The binder covers a largely acidic face of the transcriptional regulatory protein KdpE, where short strands and their neighbouring loops present carboxylates around a small nonpolar patch. It is a nanobody, numbered here sequentially along its chain rather than by an antibody scheme. All structures and effects on binding come from a prediction model, so they are presumably reasonable guesses, but none has been measured.

Target sequence: MGDTAAPFALGDLVIDYAQRRVEIADQPVHLTPIEYEMLRVLSLNGGRPLTHEQLLRRVWRVTHSGDPQVVRTHMRRLRRKLGDDADSPRYIFTEPRVGYRMPEAEVVD

Starting nanobody: DVQLVESGGGLVQPGGSLRLSCAASESISGIKRLAWYRQGPGEQRELVAVIILLDTTRYADSVKGRFTISRDNAKNMVYLLMSNLRPEDTAVYYCNRGDRAPWGQGTQVTVSS

Structure prediction before any mutation:
């Protein structure tokens, strides 16, 4: 499914939603479909935290209670592939007792 | 690693125009984000304009409608065309692919009568 959203950029991270392509410092990052969808959902909601339940619903399409550990496991893999550090994040921030958030794309006002 | 060198700054009167250039040491055709920043005296460096992928551009509100970022992949150049310049545009301008060091020397733009 192509995406008409404008590309996302934040520091070294560029997401081309139309081509489903992700690069860090102009090097392709190979994401599984779940990892890409997780990044896509977070980045399209930049600045807003998403709960584990919201991520399960939007990424895994779970319509009932799912295991939040699935989200944590995939988030760890995604951060590693982005070169992100959970202790000093650049892209994906953990919001304690809430979930995960990406900053807004570089928006110039 | 790609080095980016800024040039084209100078002294210009208010209302004038200036084109800044950013020369890359290697091909920029594979570079997905290129940006201009500026830093005025005693101020933090701020993002002025960005070009993402081939043609998605975004600008600071303070320069929107007056500045145009472009890229020329054939010449390995990034440009910032500045028009209707104002004294508050006075700054050192930097070209960068990321938002962190390393930074080039920059190019000084001074808008003064």
């Amino acid at each position: 499914m192509g995406d008409t959203a404008a590309p996302f950029a934040l520091g070294d991270l560029v997401i081309d939603y139309a081509q489903r392509r992700v690069e860090i410092a102009d090097q392709p990052v190979h994401l599984t479909p779940i990892e890409y969808e997780m990044l896509r959902v977070l980045s399209l909601n930049g600045g807003r935290p998403l709960t584990h339940e919201q991520l399960l619903r939007r990424v895994w399409r779970v319509t009932h209670s799912g295991d939040p550990q699935v989200v944590r496991t995939h988030m760890r893999r995604l951060r590693r592939k982005l070169g992100d550090d959970a202790d000093s994040p650049r892209y994906i921030f953990t919001e304690p007792r809430v979930g995960y958030r990406m900053p807004e794309a570089e928006v110039v006002d | 690693d790609v080095q980016l060198v800024e040039s084209g700054g100078g002294l210009v009167q208010p209302g004038g125009s200036l084109r800044l250039s950013c020369a890359a040491s290697e091909s920029i055709s594979g570079i997905k984000r290129l940006a201009w920043y500026r830093q005025g005296p005693g101020e933090q460096r701020e993002l002025v304009a960005v070009i993402i992928l081939l043609d998605t551009t975004r600008y600071a509100d303070s320069v929107k409608g007056r500045f145009t970022i472009s890229r020329d992949n054939a010449k390995n150049m990034v440009y910032l065309l500045m028009s209707n310049l104002r004294p508050e545009d006075t700054a050192v301008y930097y070209c960068n692919r990321g938002d962190r060091a390393p930074w080039g020397q920059g190019t000084q733009v001074t808008v003064s009568s």

At the outset, the nanobody's CDR2 covers the nonpolar patch at the target's Pro7 and Ala9. Around it, binder Lys32, Arg33, Arg97 and Arg100 form salt bridges with target Glu23, Glu106, Asp26 and Asp12, respectively, while binder Asp99 pairs with target Arg90. Each variant is compared with its parent, the best design up to that point.

## Variant 1: G30N/I52K

With G30N/I52K, predicted binding is greatly reduced, and the model cannot place the nanobody reliably. In the parent, Gly30 of CDR1 only grazes target Asp26, whereas Ile52 of CDR2 rests on target Pro7 and Ala9. Burying a lysine's charge against those nonpolar residues is a likely cost, although Asn30 may contribute too.

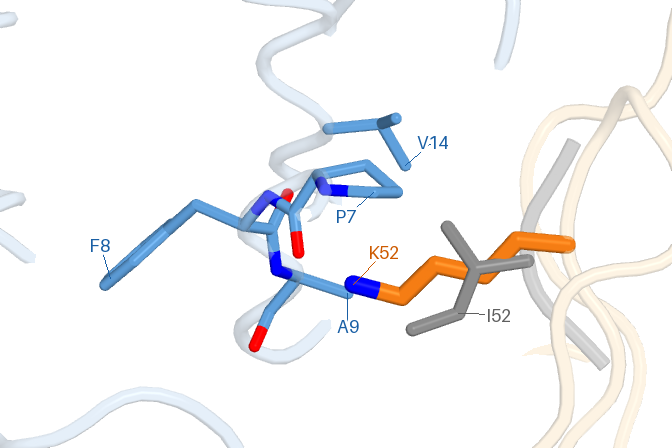
I52K laid onto the parent's pose near target Pro7, Phe8, Ala9 and Val14, with the old side chain gray, the new one orange and target residues blue. These views use one predicted model apiece and draw its polar contacts as dashes; the text goes by what most predictions agree on, which may be fewer bonds.

## Variant 2: T56S

T56S leaves predicted binding essentially unchanged. Serine sits against target Pro7 just as threonine does, so the methyl group at this CDR2 position seems dispensable. The parent is kept.

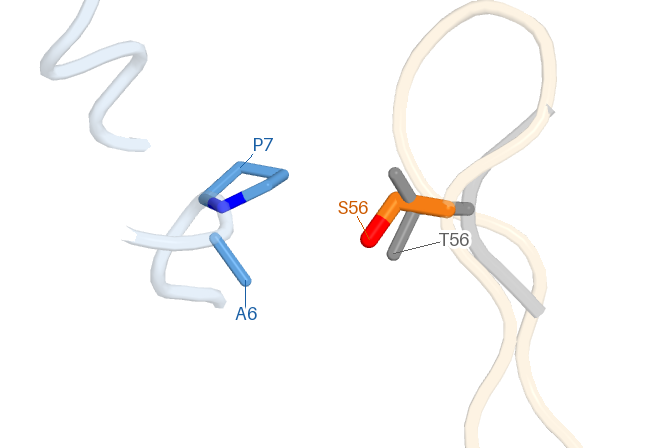
T56S beside target Ala6 and Pro7.

## Variant 3: A101D

A101D is expected to reduce affinity. Neither side chain at this CDR3 position makes a lasting contact with the target, but nearby binder Asp99 loses its salt bridge to target Arg90 and its contact with target Gly11. The extra carboxylate may act indirectly, by unsettling the loop.

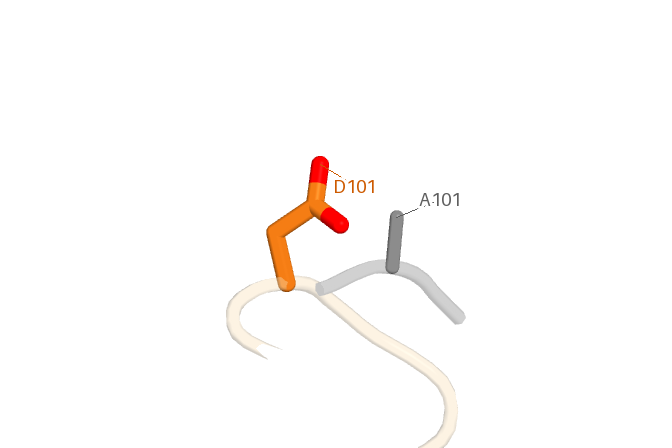
A101D, with no target residue close enough to be drawn.

## Variant 4: R33N/G98S

For R33N/G98S, predicted binding falls sharply, and no dependable pose emerges. Asparagine has neither the charge nor the reach to replace the salt bridge from Arg33 of CDR1 to target Glu106. Serine also adds bulk to CDR3 where Gly98 skims target Asp12, so either mutation could be responsible.

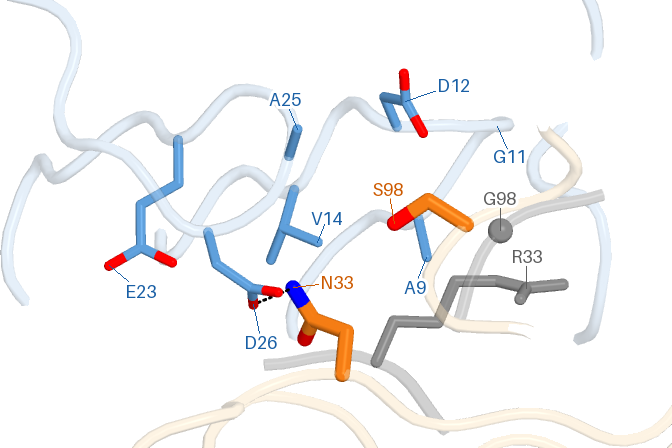
R33N/G98S amid target residues including Gly11, Asp12, Glu23 and Asp26.

## Variant 5: I31L/L53F

I31L/L53F is expected to reduce affinity greatly, and leaves the binding mode uncertain. In the parent, Ile31 lies against target Asp26, and Leu53 fits against target Pro7 and Asp16. Both replacements remain hydrophobic, which points to shape as the problem. A rigid phenyl ring may not fit where leucine does, but its effect cannot be separated from that of Leu31.

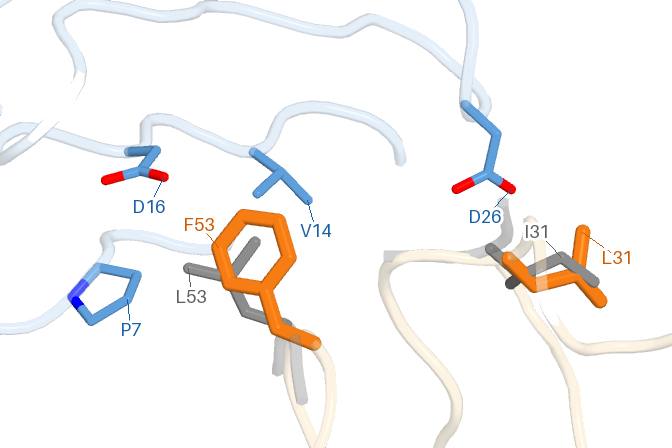
I31L/L53F with target Pro7, Val14, Asp16 and Asp26.

## Variant 6: T56D

With T56D, predicted binding is reduced. Aspartate keeps threonine's contact with target Pro7, so the contacts alone do not explain the loss. Since serine is tolerated, the charge is the likelier cause: a proline ring offers a carboxylate nothing in return for the water it displaces.

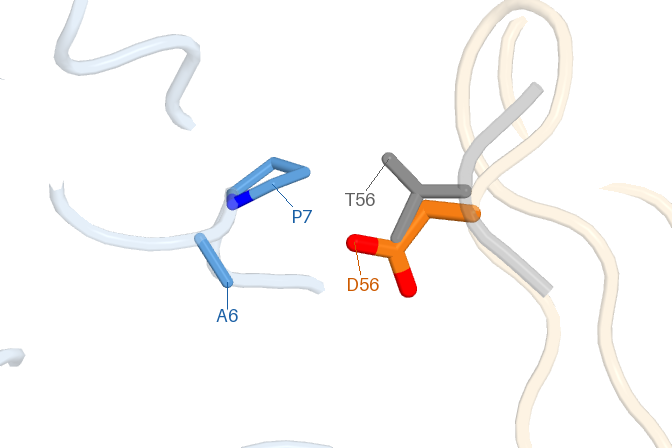
T56D next to target Ala6 and Pro7.

## Variant 7: T56M/R100Y

T56M/R100Y brings a large drop in predicted binding, with no settled placement on the target. Methionine replaces the threonine at target Pro7, while tyrosine replaces a CDR3 arginine that pairs with target Asp12 and lies along target Arg90. Tyrosine would relieve the like-charge approach to Arg90 but forfeit the salt bridge. That trade plausibly hurts, though Met56 is not tested alone.

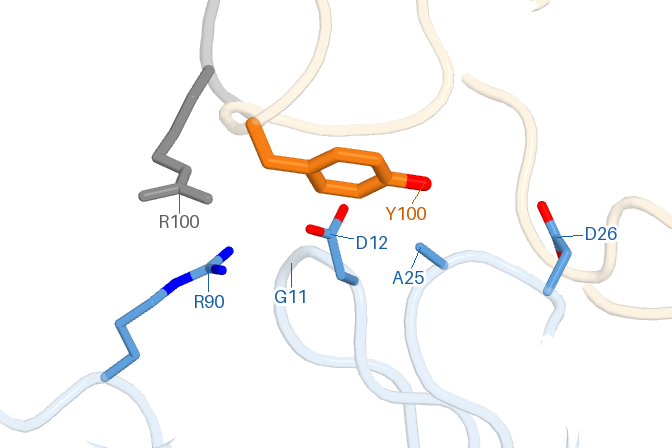
R100Y laid onto the parent's pose, near target Gly11, Asp12 and Arg90.

## Variant 8: G30R/R58G

G30R/R58G is expected to enhance affinity, and becomes the parent. Arg30, like the glycine before it, only brushes target Asp26. In CDR2, Arg58 has glancing contacts with target Ala6, Pro7 and Ala105 through Val107, of which Gly58 retains only those with Glu106 and Val107.

Meanwhile, binder Arg33 gains contact with target Gly11 and a hydrogen bond to its backbone. Removing a bulky, poorly engaged side chain may let the nanobody settle closer, or the arginine at position 30 may suit the acidic surface. Neither mutation can take the credit alone.

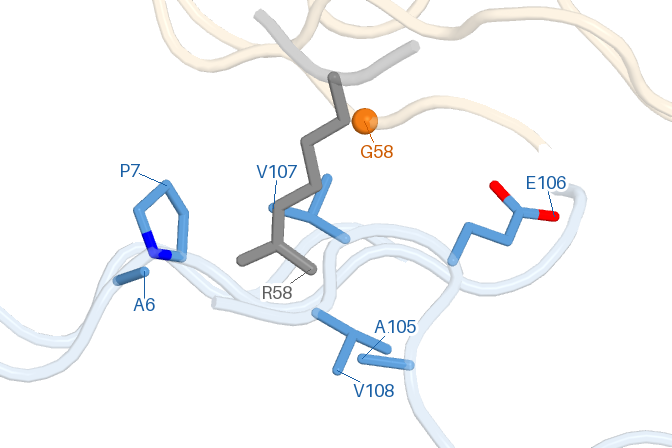
R58G near target Ala6, Pro7 and Ala105 through Val108.

## Variant 9: G58L/D99S

Under G58L/D99S, predicted binding is strongly reduced and the pose becomes unreliable. Leucine puts bulk back beside target Glu106 and Val107. Serine removes the charge with which binder Asp99 pairs with target Arg90, and any relief from the repulsion of nearby target Asp12 is apparently not enough to rescue the variant.

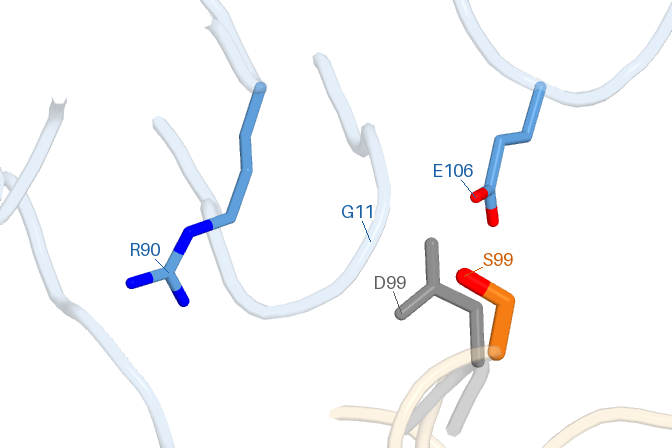
D99S with target Gly11, Arg90 and Glu106.

## Variant 10: L54E

L54E improves predicted binding and is carried forward. Neither leucine nor glutamate at this CDR2 position touches the target consistently, so the contacts do not account for the gain. A polar side chain may simply suit an exposed loop position better.

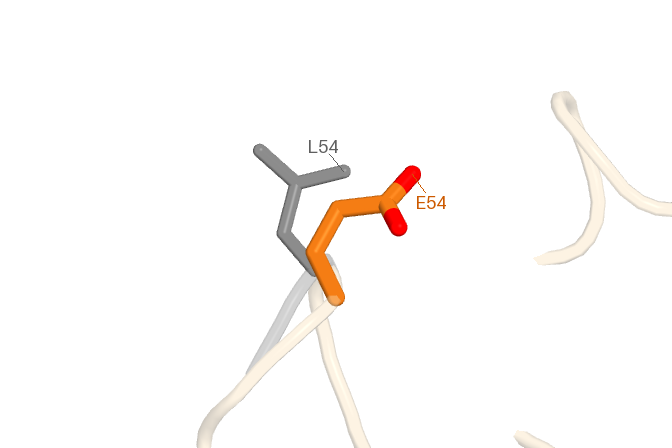
L54E, with no target residue within drawing range.

## Variant 11: T56Y

After T56Y, predicted binding is about the same. The ring keeps threonine's contact with target Pro7 and extends to target Ala6. There is evidently room for an aromatic here, but the wider contact brings no clear benefit, and the parent keeps Thr56.

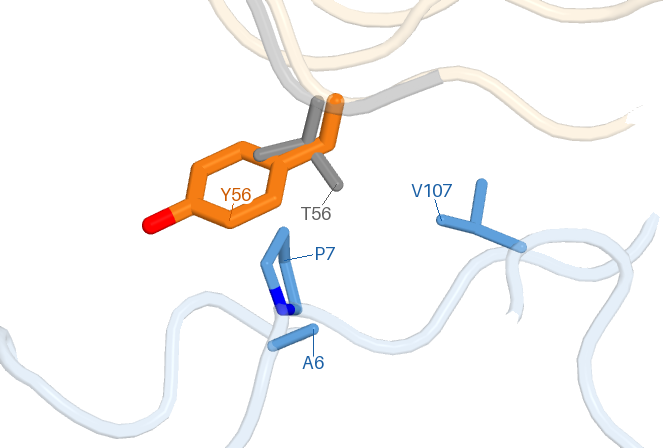
T56Y alongside target Ala6, Pro7 and Val107.

## Variant 12: G58N/D99N

G58N/D99N is expected to lower affinity substantially. Asn58 lies against target Val107 and hydrogen-bonds to its backbone, but Asn99 gives up aspartate's hold on target Arg90 and Gly11. Binder Arg33, Val50 and Ile52 also lose their packing against target Gly11, Glu106 and Val107, respectively, while binder Ile31 and Arg100 close up on target Asp26 and Asp12.

The new hydrogen bond thus comes with a rearranged interface. As in variant 9, filling position 58 and neutralizing position 99 occur together, so their costs cannot be told apart.

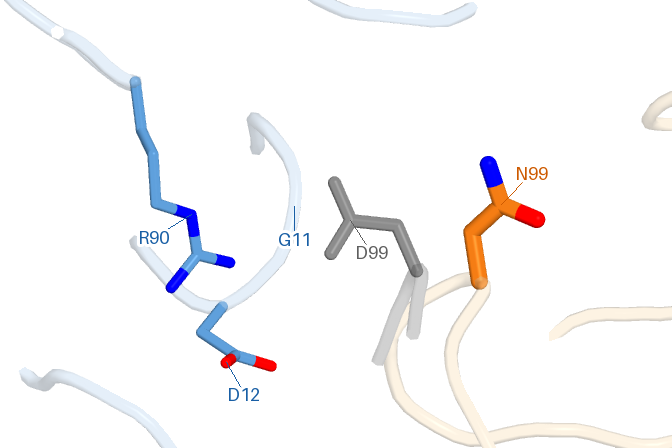
D99N near target Gly11, Asp12 and Arg90.

## Variant 13: T57R/Y59W

Predicted binding is reduced by T57R/Y59W. In CDR2, Arg57 adds a faint contact with target Val108 to the one threonine makes with target Val107. Trp59 just reaches target Glu106 and Val108, where tyrosine has no steady partner. The larger side chains gain no firm packing, and these marginal contacts do not explain the decline.

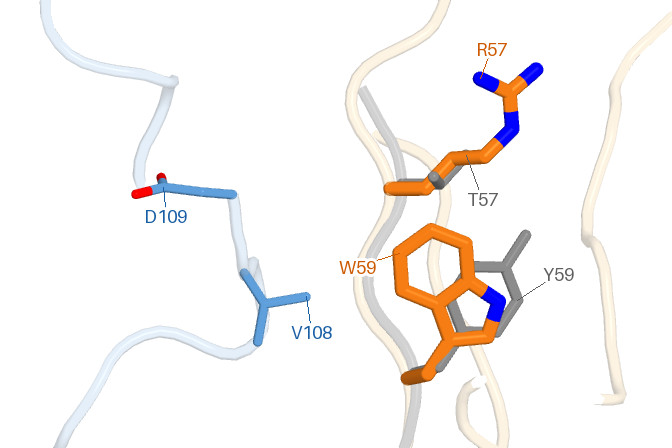
T57R/Y59W near target Val108 and Asp109.

## Variant 14: I31F/V50A

With I31F/V50A, predicted binding drops a long way. Phe31 skims target Asp26 much as isoleucine does in this parent, whereas Ala50 loses valine's packing against target Glu106 and only grazes target Val107. Binder Arg33 gains contact with target Val14, and CDR3 engages target Asp12 more closely, but binder Asp99 loses its salt bridge to target Arg90. Shortening Val50 may remove a support that holds the interface in register, though Phe31 could share the blame.

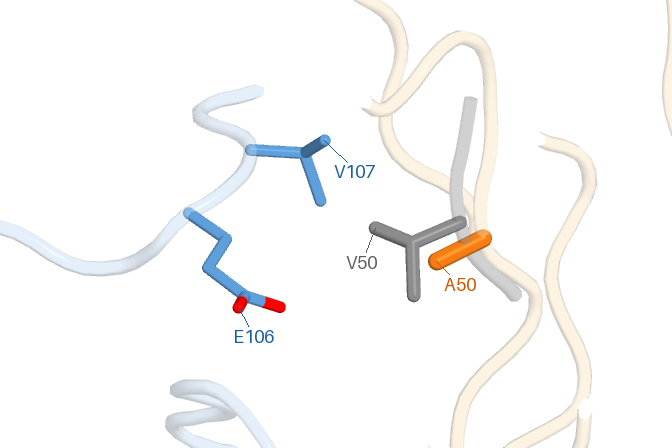
V50A beside target Glu106 and Val107.

## Variant 15: I31Y

I31Y makes no appreciable difference to predicted binding and is not retained. Tyrosine meets target Asp26 more fully than isoleucine, and binder Arg97 gains a hydrogen bond to the backbone of target Ala25. That an aromatic is tolerated here suggests Ala50 was the greater problem in variant 14.

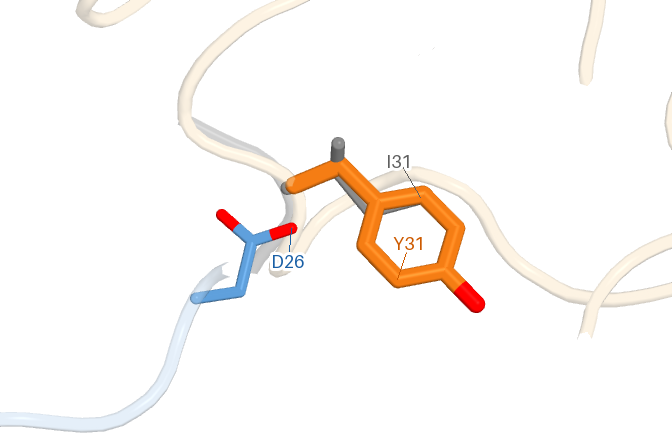
I31Y next to target Asp26.

## Variant 16: I52V/T56Y

With I52V/T56Y, predicted binding is improved, and both mutations are kept. Valine preserves isoleucine's contacts with target Pro7, Ala9 and Val107, while Tyr56 again spans target Ala6 and Pro7. Because T56Y alone is neutral in this same parent, the gain presumably comes from Val52 or from the pairing. A slightly smaller branched side chain may let CDR2 sit more comfortably on the patch.

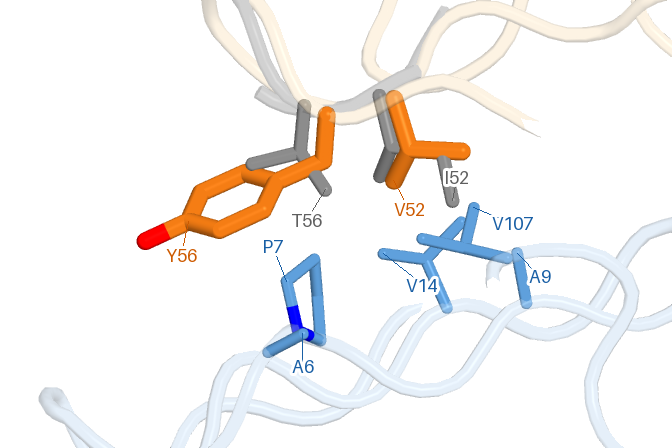
I52V/T56Y with target Ala6, Pro7, Ala9, Val14 and Val107.

## The final design and what the target favors

The best design is variant 16, carrying G30R/I52V/L54E/T56Y/R58G. Its predicted binding is greatly improved over the start, and its interface is modelled with confidence.

Final nanobody: DVQLVESGGGLVQPGGSLRLSCAASESISRIKRLAWYRQGPGEQRELVAVIVLEDYTGYADSVKGRFTISRDNAKNMVYLLMSNLRPEDTAVYYCNRGDRAPWGQGTQVTVSS

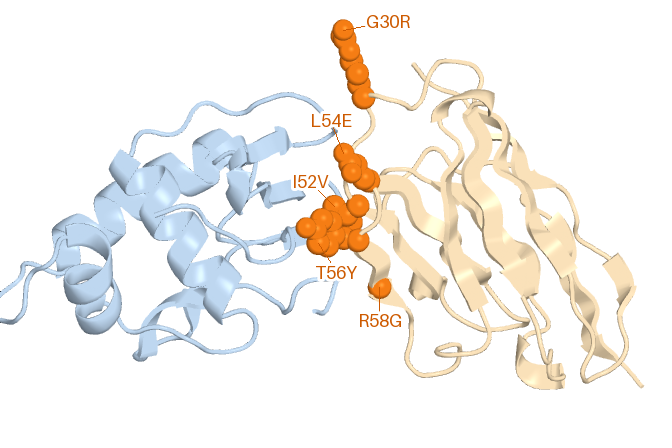
The final complex, with the target pale blue, the binder pale orange and side chains that differ from the start as orange spheres.

The predictions favor compact aliphatic side chains over the target's nonpolar patch: binder Val52 on target Pro7, Ala9 and Val107, with Leu53 alongside and Val50 against target Glu106. Binder position 56 accepts serine, threonine or tyrosine, and position 31 isoleucine or tyrosine. Glycine at 58 together with arginine at 30 is favored, as is glutamate at 54, though none makes a firm contact.

Around the patch, the predictions favor keeping the charge pairs: binder Lys32 with target Glu23, Arg33 with Glu106, Arg97 with Asp26, Arg100 with Asp12, and Asp99 with Arg90. Lys32 and Arg97 are never mutated, so their case rests on the modelled structure, while the evidence at positions 33, 99 and 100 comes from double mutants.

The changes to avoid, on these predictions, are aspartate at binder positions 56 or 101 and, less certainly, a charge at 52, a ring at 53, a shorter side chain at 50 or extra bulk at 57 to 59. Added contact alone is a poor guide here, and every variant that loses the salt bridge from binder Asp99 to target Arg90 is predicted to bind less well.